The starting design is an antibody Fv that sits across a helix of its target, the UPF0102 protein A2570_01240 from the Parcubacteria group. All structures and binding effects described here are computed predictions, not laboratory measurements.

Target sequence: MISETGKIGEGLAVDYLKSEGFKILEKNFRTKFGELDIVCKKGKLLVFVEVKAAVSGPLTHDCKSVGNEVFQPEQHFTKQKITRLKRAAEIFLIKNKLPSDTEQRLDLAALDLDEEKKLLNLRYYENVTG

Starting design: VH: QVQLQQPGTDLVKPGASVKLSCKASGYKFGFWELHWVKQRPGQGLEWIGNIDFSLGHINQNEKFKNKATLTVDKSSSTAYMHLSSLTSEDSAVYYCAIFRLLIFYWGQGTTLTVSS VL: DIVMTQSQKFMSTSVGDRVSVTCKASQNSDSFVAWYQQKPGQSPKALIYSDDFQYSGVPDRFTGSGSGTDFTLTISDVQSEDLTEYFCEQAGDDSYTFGGGTKLEIK

This is the structural model for those sequences.
Amino acid sequence: MISETGKIGEGLAVDYLKSEGFKILEKNFRTKFGELDIVCKKGKLLVFVEVKAAVSGPLTHDCKSVGNEVFQPEQHFTKQKITRLKRAAEIFLIKNKLPSDTEQRLDLAALDLDEEKKLLNLRYYENVTG
Amino acid sequence: QVQLQQPGTDLVKPGASVKLSCKASGYKFGFWELHWVKQRPGQGLEWIGNIDFSLGHINQNEKFKNKATLTVDKSSSTAYMHLSSLTSEDSAVYYCAIFRLLIFYWGQGTTLTVSS
Amino acid sequence: DIVMTQSQKFMSTSVGDRVSVTCKASQNSDSFVAWYQQKPGQSPKALIYSDDFQYSGVPDRFTGSGSGTDFTLTISDVQSEDLTEYFCEQAGDDSYTFGGGTKLEIK
């Protein structure tokens, strides 16, 4: 179940991706291995975007962090998380009859929201698996 | 589409070491894992391990922890498996494979014979 | 780590029969099982991922099923070219395991 903060964050991430020239293919694609937040493409490149959004309080306005902690992309993508996201992506490829040599990438959109759920900051990390 | 090229045979003496290679083409490494699988004559398949191209993570079957060392050369799209202290029990076909579309895509295998 | 066991190394059948190859996981992982066919001197060929996906070029007579720890590959209307070896495979988070194999032989 997606929280209100998570739903708002996904919408903002979609807006960002569209402004950067991506075509949105799917949102919240559920599989037995987990959920893909946003599936999009730019040209022939298929991109799976993980979205992390958090509400920042007054004490964190001076920090570039998600919520009340300093965000490090490596902490979000554990070995197990990456494996499960890769497998969920494979189900997307199969269901869409995409070939085994499809070029693909996993990205992260980290969003800080204010207490009114408005965007304070968006940090976008390309190719977090290498 | 995706192709894995392995040498067909290798003959080595007991106690020696060997470095098996697997060259991949028709895809980009960054998101894929390269796997190695052993098959002794008339026997089943044993997963040896894999190496994650992007972050360098290695998962390995405990049985092979002290037998096999996995490496990848990103620039040549080639994976290597170094087998040490060879015995006759190491005589087998060794496959490299890529896990894609939820299945393994297999190389043709290298037949390793360890014999005096 | 999950051990995949194919308890029968050999199974006898006849052309036209229905045969089921079984595979048992050592624990419930909520994983699904892939099935491979291997003919002598050849690399394994993927048949089915669980009961969800049948790969291109695989005859409709091959079906997969199972839940929990018990998984089955069923071949209906066995053909002579099906009299070969079958392996199950399970993909865990950080390990991959194969069953020991089952050879189908003519009765």

Binder residues carry H: or L: for the heavy or light chain, target residues have no prefix, and numbering is sequential along each chain. H:Asp52 and L:Asp93 form salt bridges with Lys86 and Arg84 on the helix's basic stretch. Farther along, H:Arg100 pairs with Glu90, while H:Leu101 and H:Leu102 cover a nonpolar patch around Ile94.

Trial 1 puts alanine in place of H:Leu55, phenylalanine in place of L:Tyr55 and aspartate in place of L:Tyr96. Computed binding goes down. The alanine makes a backbone hydrogen bond with Thr129, but neither new light-chain residue keeps hold of the target. Losing the hydrogen bond from L:Tyr96 to Arg87 may contribute. The start remains the working design, the best so far.

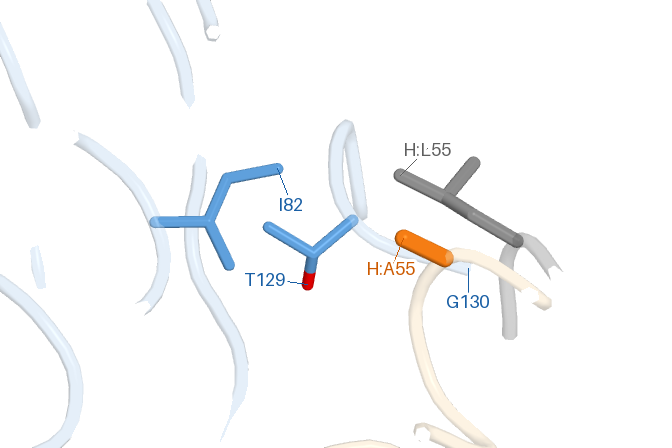
Alanine in place of H:Leu55 near Ile82, Thr129 and Gly130, with the old side chain gray, the new one orange and target residues blue. These views use one predicted model apiece and draw its polar contacts as dashes; the text follows the consensus of the predictions, so the two can differ.

Trial 2, with glycine in place of H:Leu101 and leucine in place of L:Ala91, is computed to be unfavorable. Glycine bonds to Arg87 through its backbone but has no side chain to cover Leu93, Ile94 and Ser100. L:Leu91 loses the alanine's backbone hydrogen bond to Arg87. Either loss could matter.

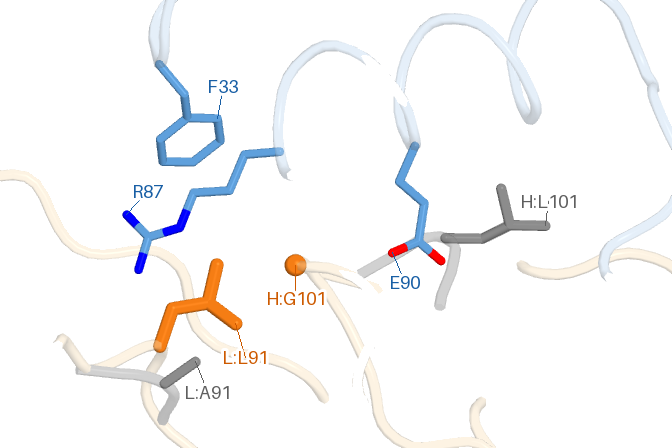
H:Gly101 and L:Leu91 near Phe33, Arg87 and Glu90, with the old binder laid onto the new pose.

Trial 3 combines leucine in place of H:Trp32 with glutamine in place of both L:Asp93 and L:Tyr96. Computed binding is about level, and the mutations are set aside. The Arg84 salt bridge gives way to packing, and the tyrosine's bond to Arg87 disappears, perhaps offset by a new bridge from H:Glu33 to Arg87. The tryptophan, only grazing the target, has little contact to lose.

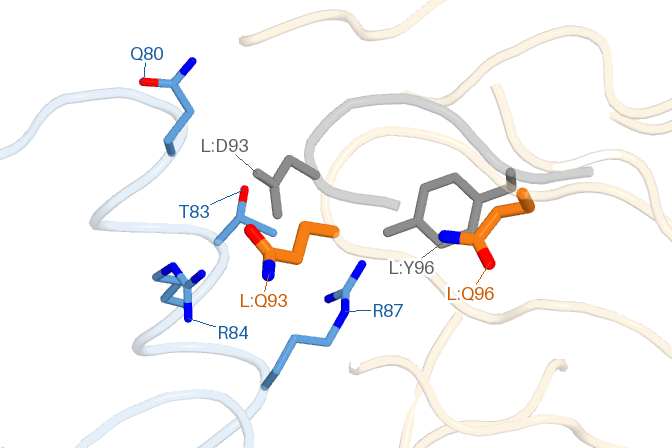
Glutamine in place of L:Asp93 and L:Tyr96, with Gln80, Thr83, Arg84 and Arg87.

Trial 4 puts leucine in place of H:Ser54 and isoleucine in place of H:Leu55. Computed binding goes up, and both enter the working design. The serine's hydrogen bond to the Thr129 backbone is exchanged for packing against Ile82, Lys86 and Thr129. The isoleucine rests on Lys79 and Ile82, where its predecessor makes only glancing contact. This surface probably suits nonpolar groups, since lysine offers a hydrocarbon stem as well as a charge.

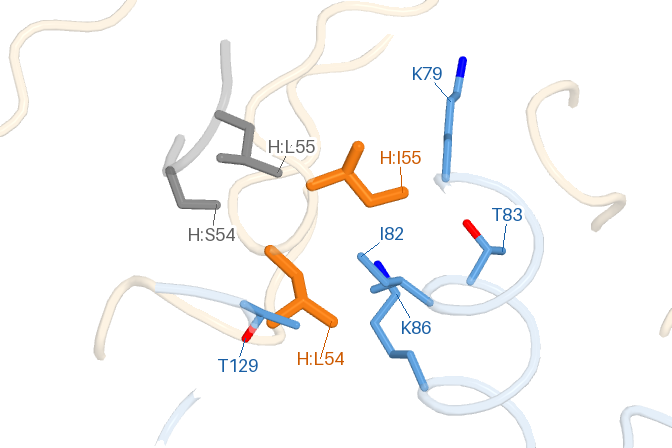
H:Leu54 and H:Ile55 near Lys79, Ile82, Lys86 and Thr129, with the old binder laid onto the new pose.

In trial 5, tyrosine in place of H:Leu101 leaves computed binding essentially unchanged. It preserves packing on Leu93, Ile94 and Ser100 and adds hydrogen bonds to the Leu98 and Ser100 backbones. These may only repay the cost of taking a hydroxyl out of water, or the loss of H:Glu33's bridge to Arg87. Leucine stays.

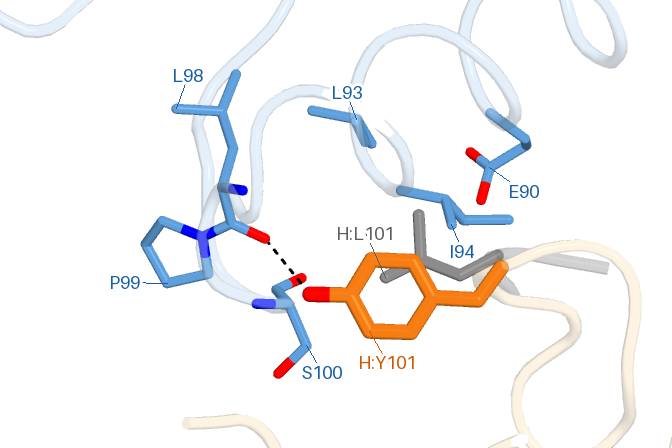
Tyrosine in place of H:Leu101, with Glu90, Leu93, Ile94, Leu98 and Ser100.

Trial 6, tryptophan in place of H:Phe31, is computed to be favorable and is carried forward. The larger ring retains contact with Lys86, Gln104 and Arg105, reaches Leu106 and hydrogen-bonds to the Gln104 backbone. Tryptophan likely suits this site because it combines a broad face with an NH donor that phenylalanine lacks.

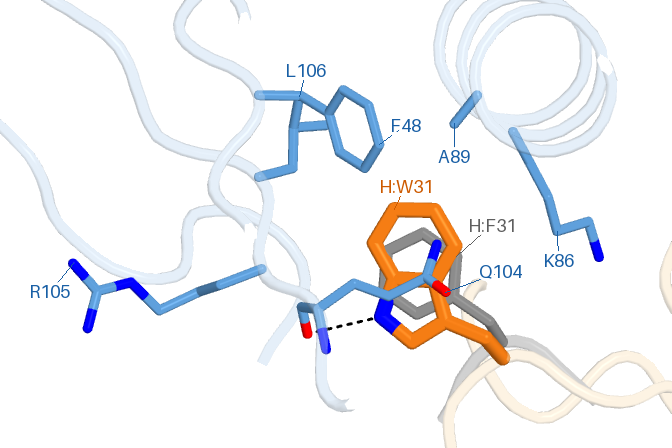
Tryptophan in place of H:Phe31, with Lys86, Gln104, Arg105 and Leu106.

Trial 7 puts leucine in place of H:Trp32 and glutamine in place of L:Asp93. Computed binding goes down sharply. H:Trp32 by now hydrogen-bonds to the Ser100 backbone, whereas leucine finds no lasting contact. Glutamine gives up the Arg84 salt bridge, and H:Trp31 and H:Leu54 lose some of their contacts. Both mutations are tolerated in trial 3, so their effect seems to depend on the surrounding residues.

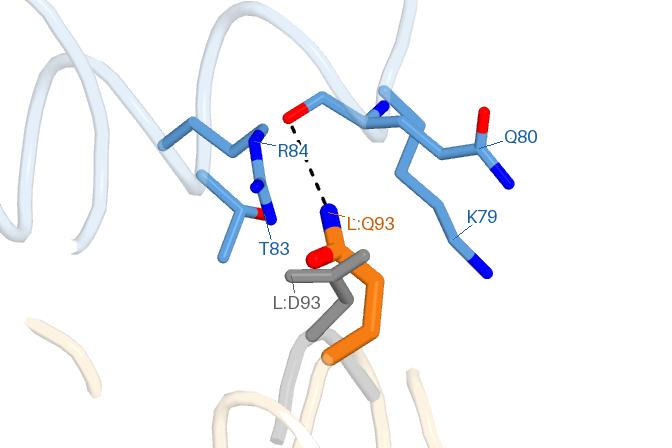
Glutamine in place of L:Asp93, with Lys79, Gln80, Thr83 and Arg84.

Trial 8 brings aspartate in place of H:His57, valine in place of H:Leu101 and tyrosine in place of L:Phe32. The set is computed to be unfavorable. Aspartate turns a hydrogen bond with Lys79 into a salt bridge, and tyrosine adds contact with Ile91, but the shorter valine no longer reaches Glu90 or Leu93. Together with trial 2, this suggests that H:101 needs reach, though neither trial isolates it.

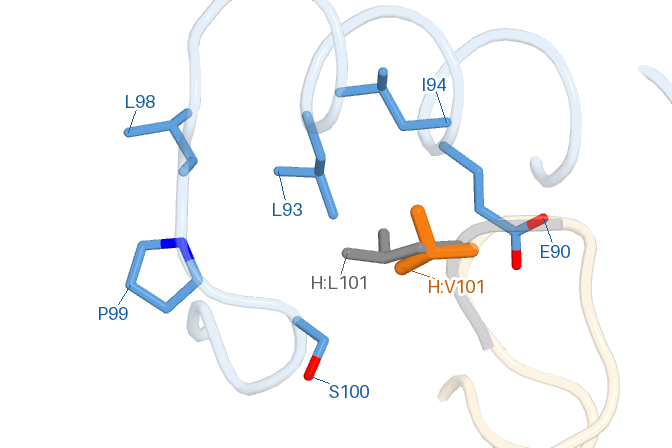
Valine in place of H:Leu101, with Glu90, Leu93, Ile94 and Ser100.

With valine in place of H:Arg100 and glycine in place of L:Ser31 in trial 9, computed binding goes down. Arginine ties Glu90 to Gln104 and the Ser100 backbone, a polar network that a short hydrocarbon cannot reproduce. The serine's backbone hydrogen bond to Lys32 also goes, so the cost may be shared.

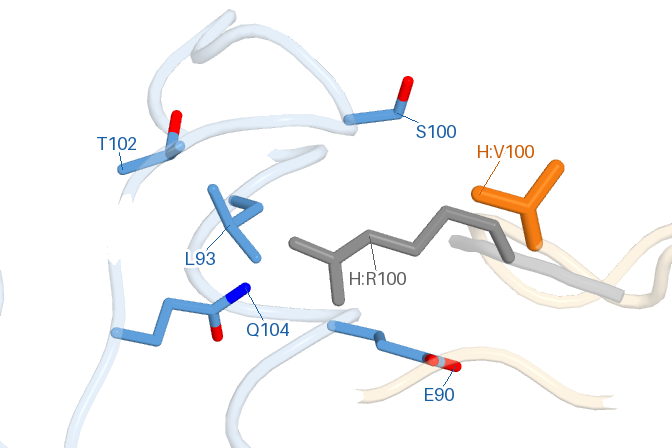
Valine in place of H:Arg100, with Glu90, Ser100, Thr102 and Gln104.

Trial 10, valine in place of L:Asp93, is computed to be roughly neutral and is not kept. Packing on Phe33, Thr83 and Arg84, plus a backbone bond to Arg87, replaces the Gln80 hydrogen bond and Arg84 salt bridge. The charge appears dispensable when other contacts compensate.

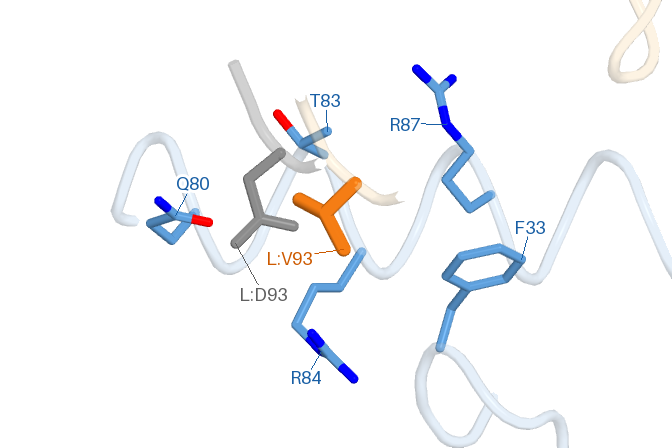
Valine in place of L:Asp93, with Phe33, Gln80, Thr83, Arg84 and Arg87.

Trial 11 puts lysine in place of H:His57, valine in place of L:Phe32 and leucine in place of L:Phe53. Computed binding goes up, and all three join the working design. Their own contacts do not explain it: valine keeps the ring's partners, Lys32 and Phe33, while lysine and leucine largely let go of Lys79 and Ile94, respectively. A backbone hydrogen bond regained from L:Gly92 to Arg87 may help.

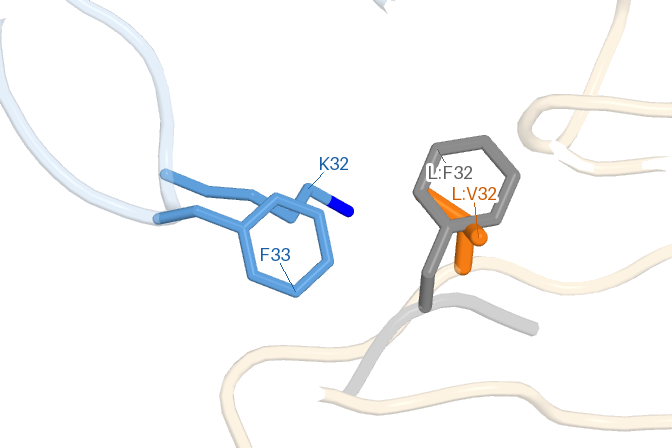
Valine in place of L:Phe32, with Lys32 and Phe33.

Trial 12, with aspartate in place of H:Glu33 and asparagine in place of H:Asp52, is computed to be strongly unfavorable. In the working design both acids pair with Lys86, and the glutamate also with Arg87. With one shortened and the other neutralized, neither holds the target. Conservative as the mutations look, this basic site probably depends on reach, charge or both.

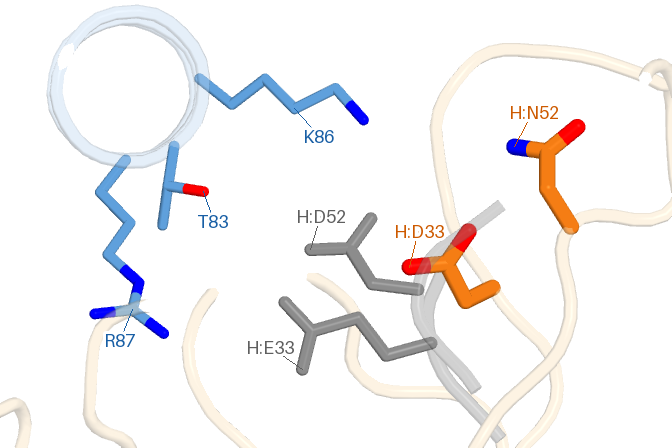
Aspartate in place of H:Glu33 and asparagine in place of H:Asp52, with Thr83, Lys86 and Arg87.

Trial 13 introduces phenylalanine in place of H:Leu102, tryptophan in place of L:Ala91 and asparagine in place of L:Tyr96. Computed binding goes down. Both new rings lie against Phe33, and the phenylalanine also gains Arg87 and Ile91. However, Arg87 loses its hydrogen bonds from L:Tyr96 and L:Gly92, which added bulk may be unable to replace.

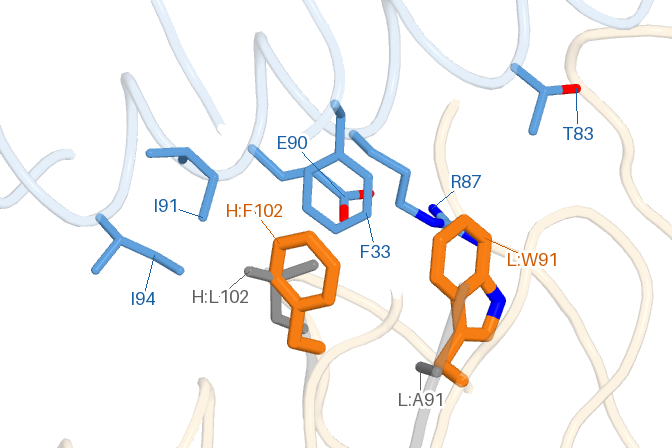
Phenylalanine in place of H:Leu102 and tryptophan in place of L:Ala91, with Phe33, Arg87, Glu90, Ile91 and Ile94.

In trial 14, lysine in place of H:Arg100 is computed to be unfavorable. The charge survives, but the hydrogen bonds to Gln104 and the Ser100 backbone do not, and H:Trp31 and H:Trp32 lose theirs too. Arginine's flat group of several donors evidently offers something beyond charge.

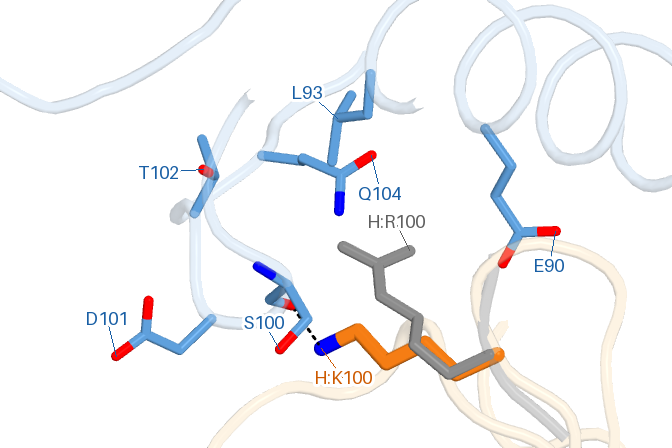
Lysine in place of H:Arg100, with Glu90, Ser100, Asp101 and Gln104.

Trial 15 puts tyrosine in place of L:Asp30, and computed binding holds about steady. The ring trades a salt bridge with Arg84 for packing across Lys32, Phe33 and Arg84, apparently an even exchange. Aspartate stays.

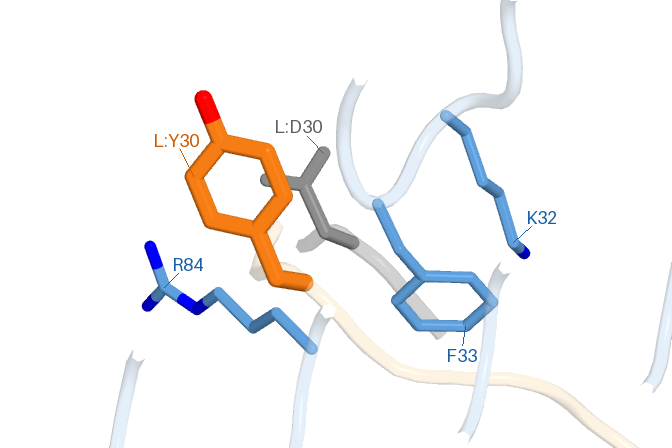
Tyrosine in place of L:Asp30, with Lys32, Phe33 and Arg84.

The best design overall is that of trial 11, with computed binding far above the start. It carries H:Trp31, H:Leu54, H:Ile55, H:Lys57, L:Val32 and L:Leu53.

Final design: VH: QVQLQQPGTDLVKPGASVKLSCKASGYKFGWWELHWVKQRPGQGLEWIGNIDFLIGKINQNEKFKNKATLTVDKSSSTAYMHLSSLTSEDSAVYYCAIFRLLIFYWGQGTTLTVSS VL: DIVMTQSQKFMSTSVGDRVSVTCKASQNSDSVVAWYQQKPGQSPKALIYSDDLQYSGVPDRFTGSGSGTDFTLTISDVQSEDLTEYFCEQAGDDSYTFGGGTKLEIK

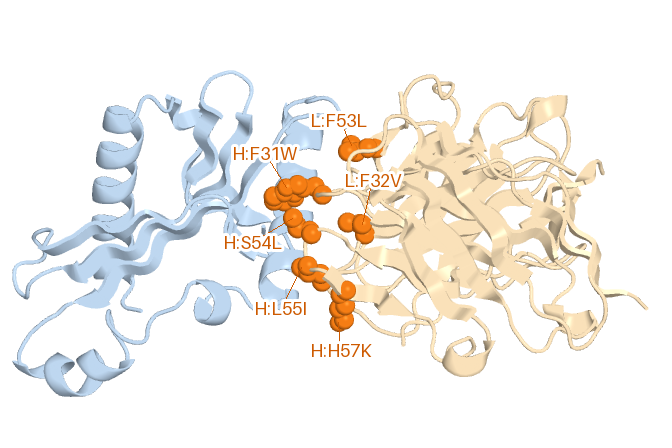
The final complex, target pale blue and binder pale orange, with side chains that differ from the start as orange spheres.

Against this target, the predictions favor a polar core flanked by nonpolar packing. In the core, H:Glu33 and H:Asp52 meet Lys86, H:Glu33 and L:Tyr96 hold Arg87, and arginine at H:100 bonds to Ser100 and Gln104. Around it, they favor tryptophan at H:31 and probably H:32, branched aliphatic residues at H:54 and H:55 over Ile82, and leucine or tyrosine at H:101 over Leu93 and Ile94. Either acid facing Arg84, L:Asp30 or L:Asp93, can yield to a residue that packs well. The predictions argue against replacing H:Arg100, even with lysine, and, on the evidence of combined mutations, against shrinking H:101, weakening the acid pair at Lys86 or adding bulk at the expense of Arg87's hydrogen bonds.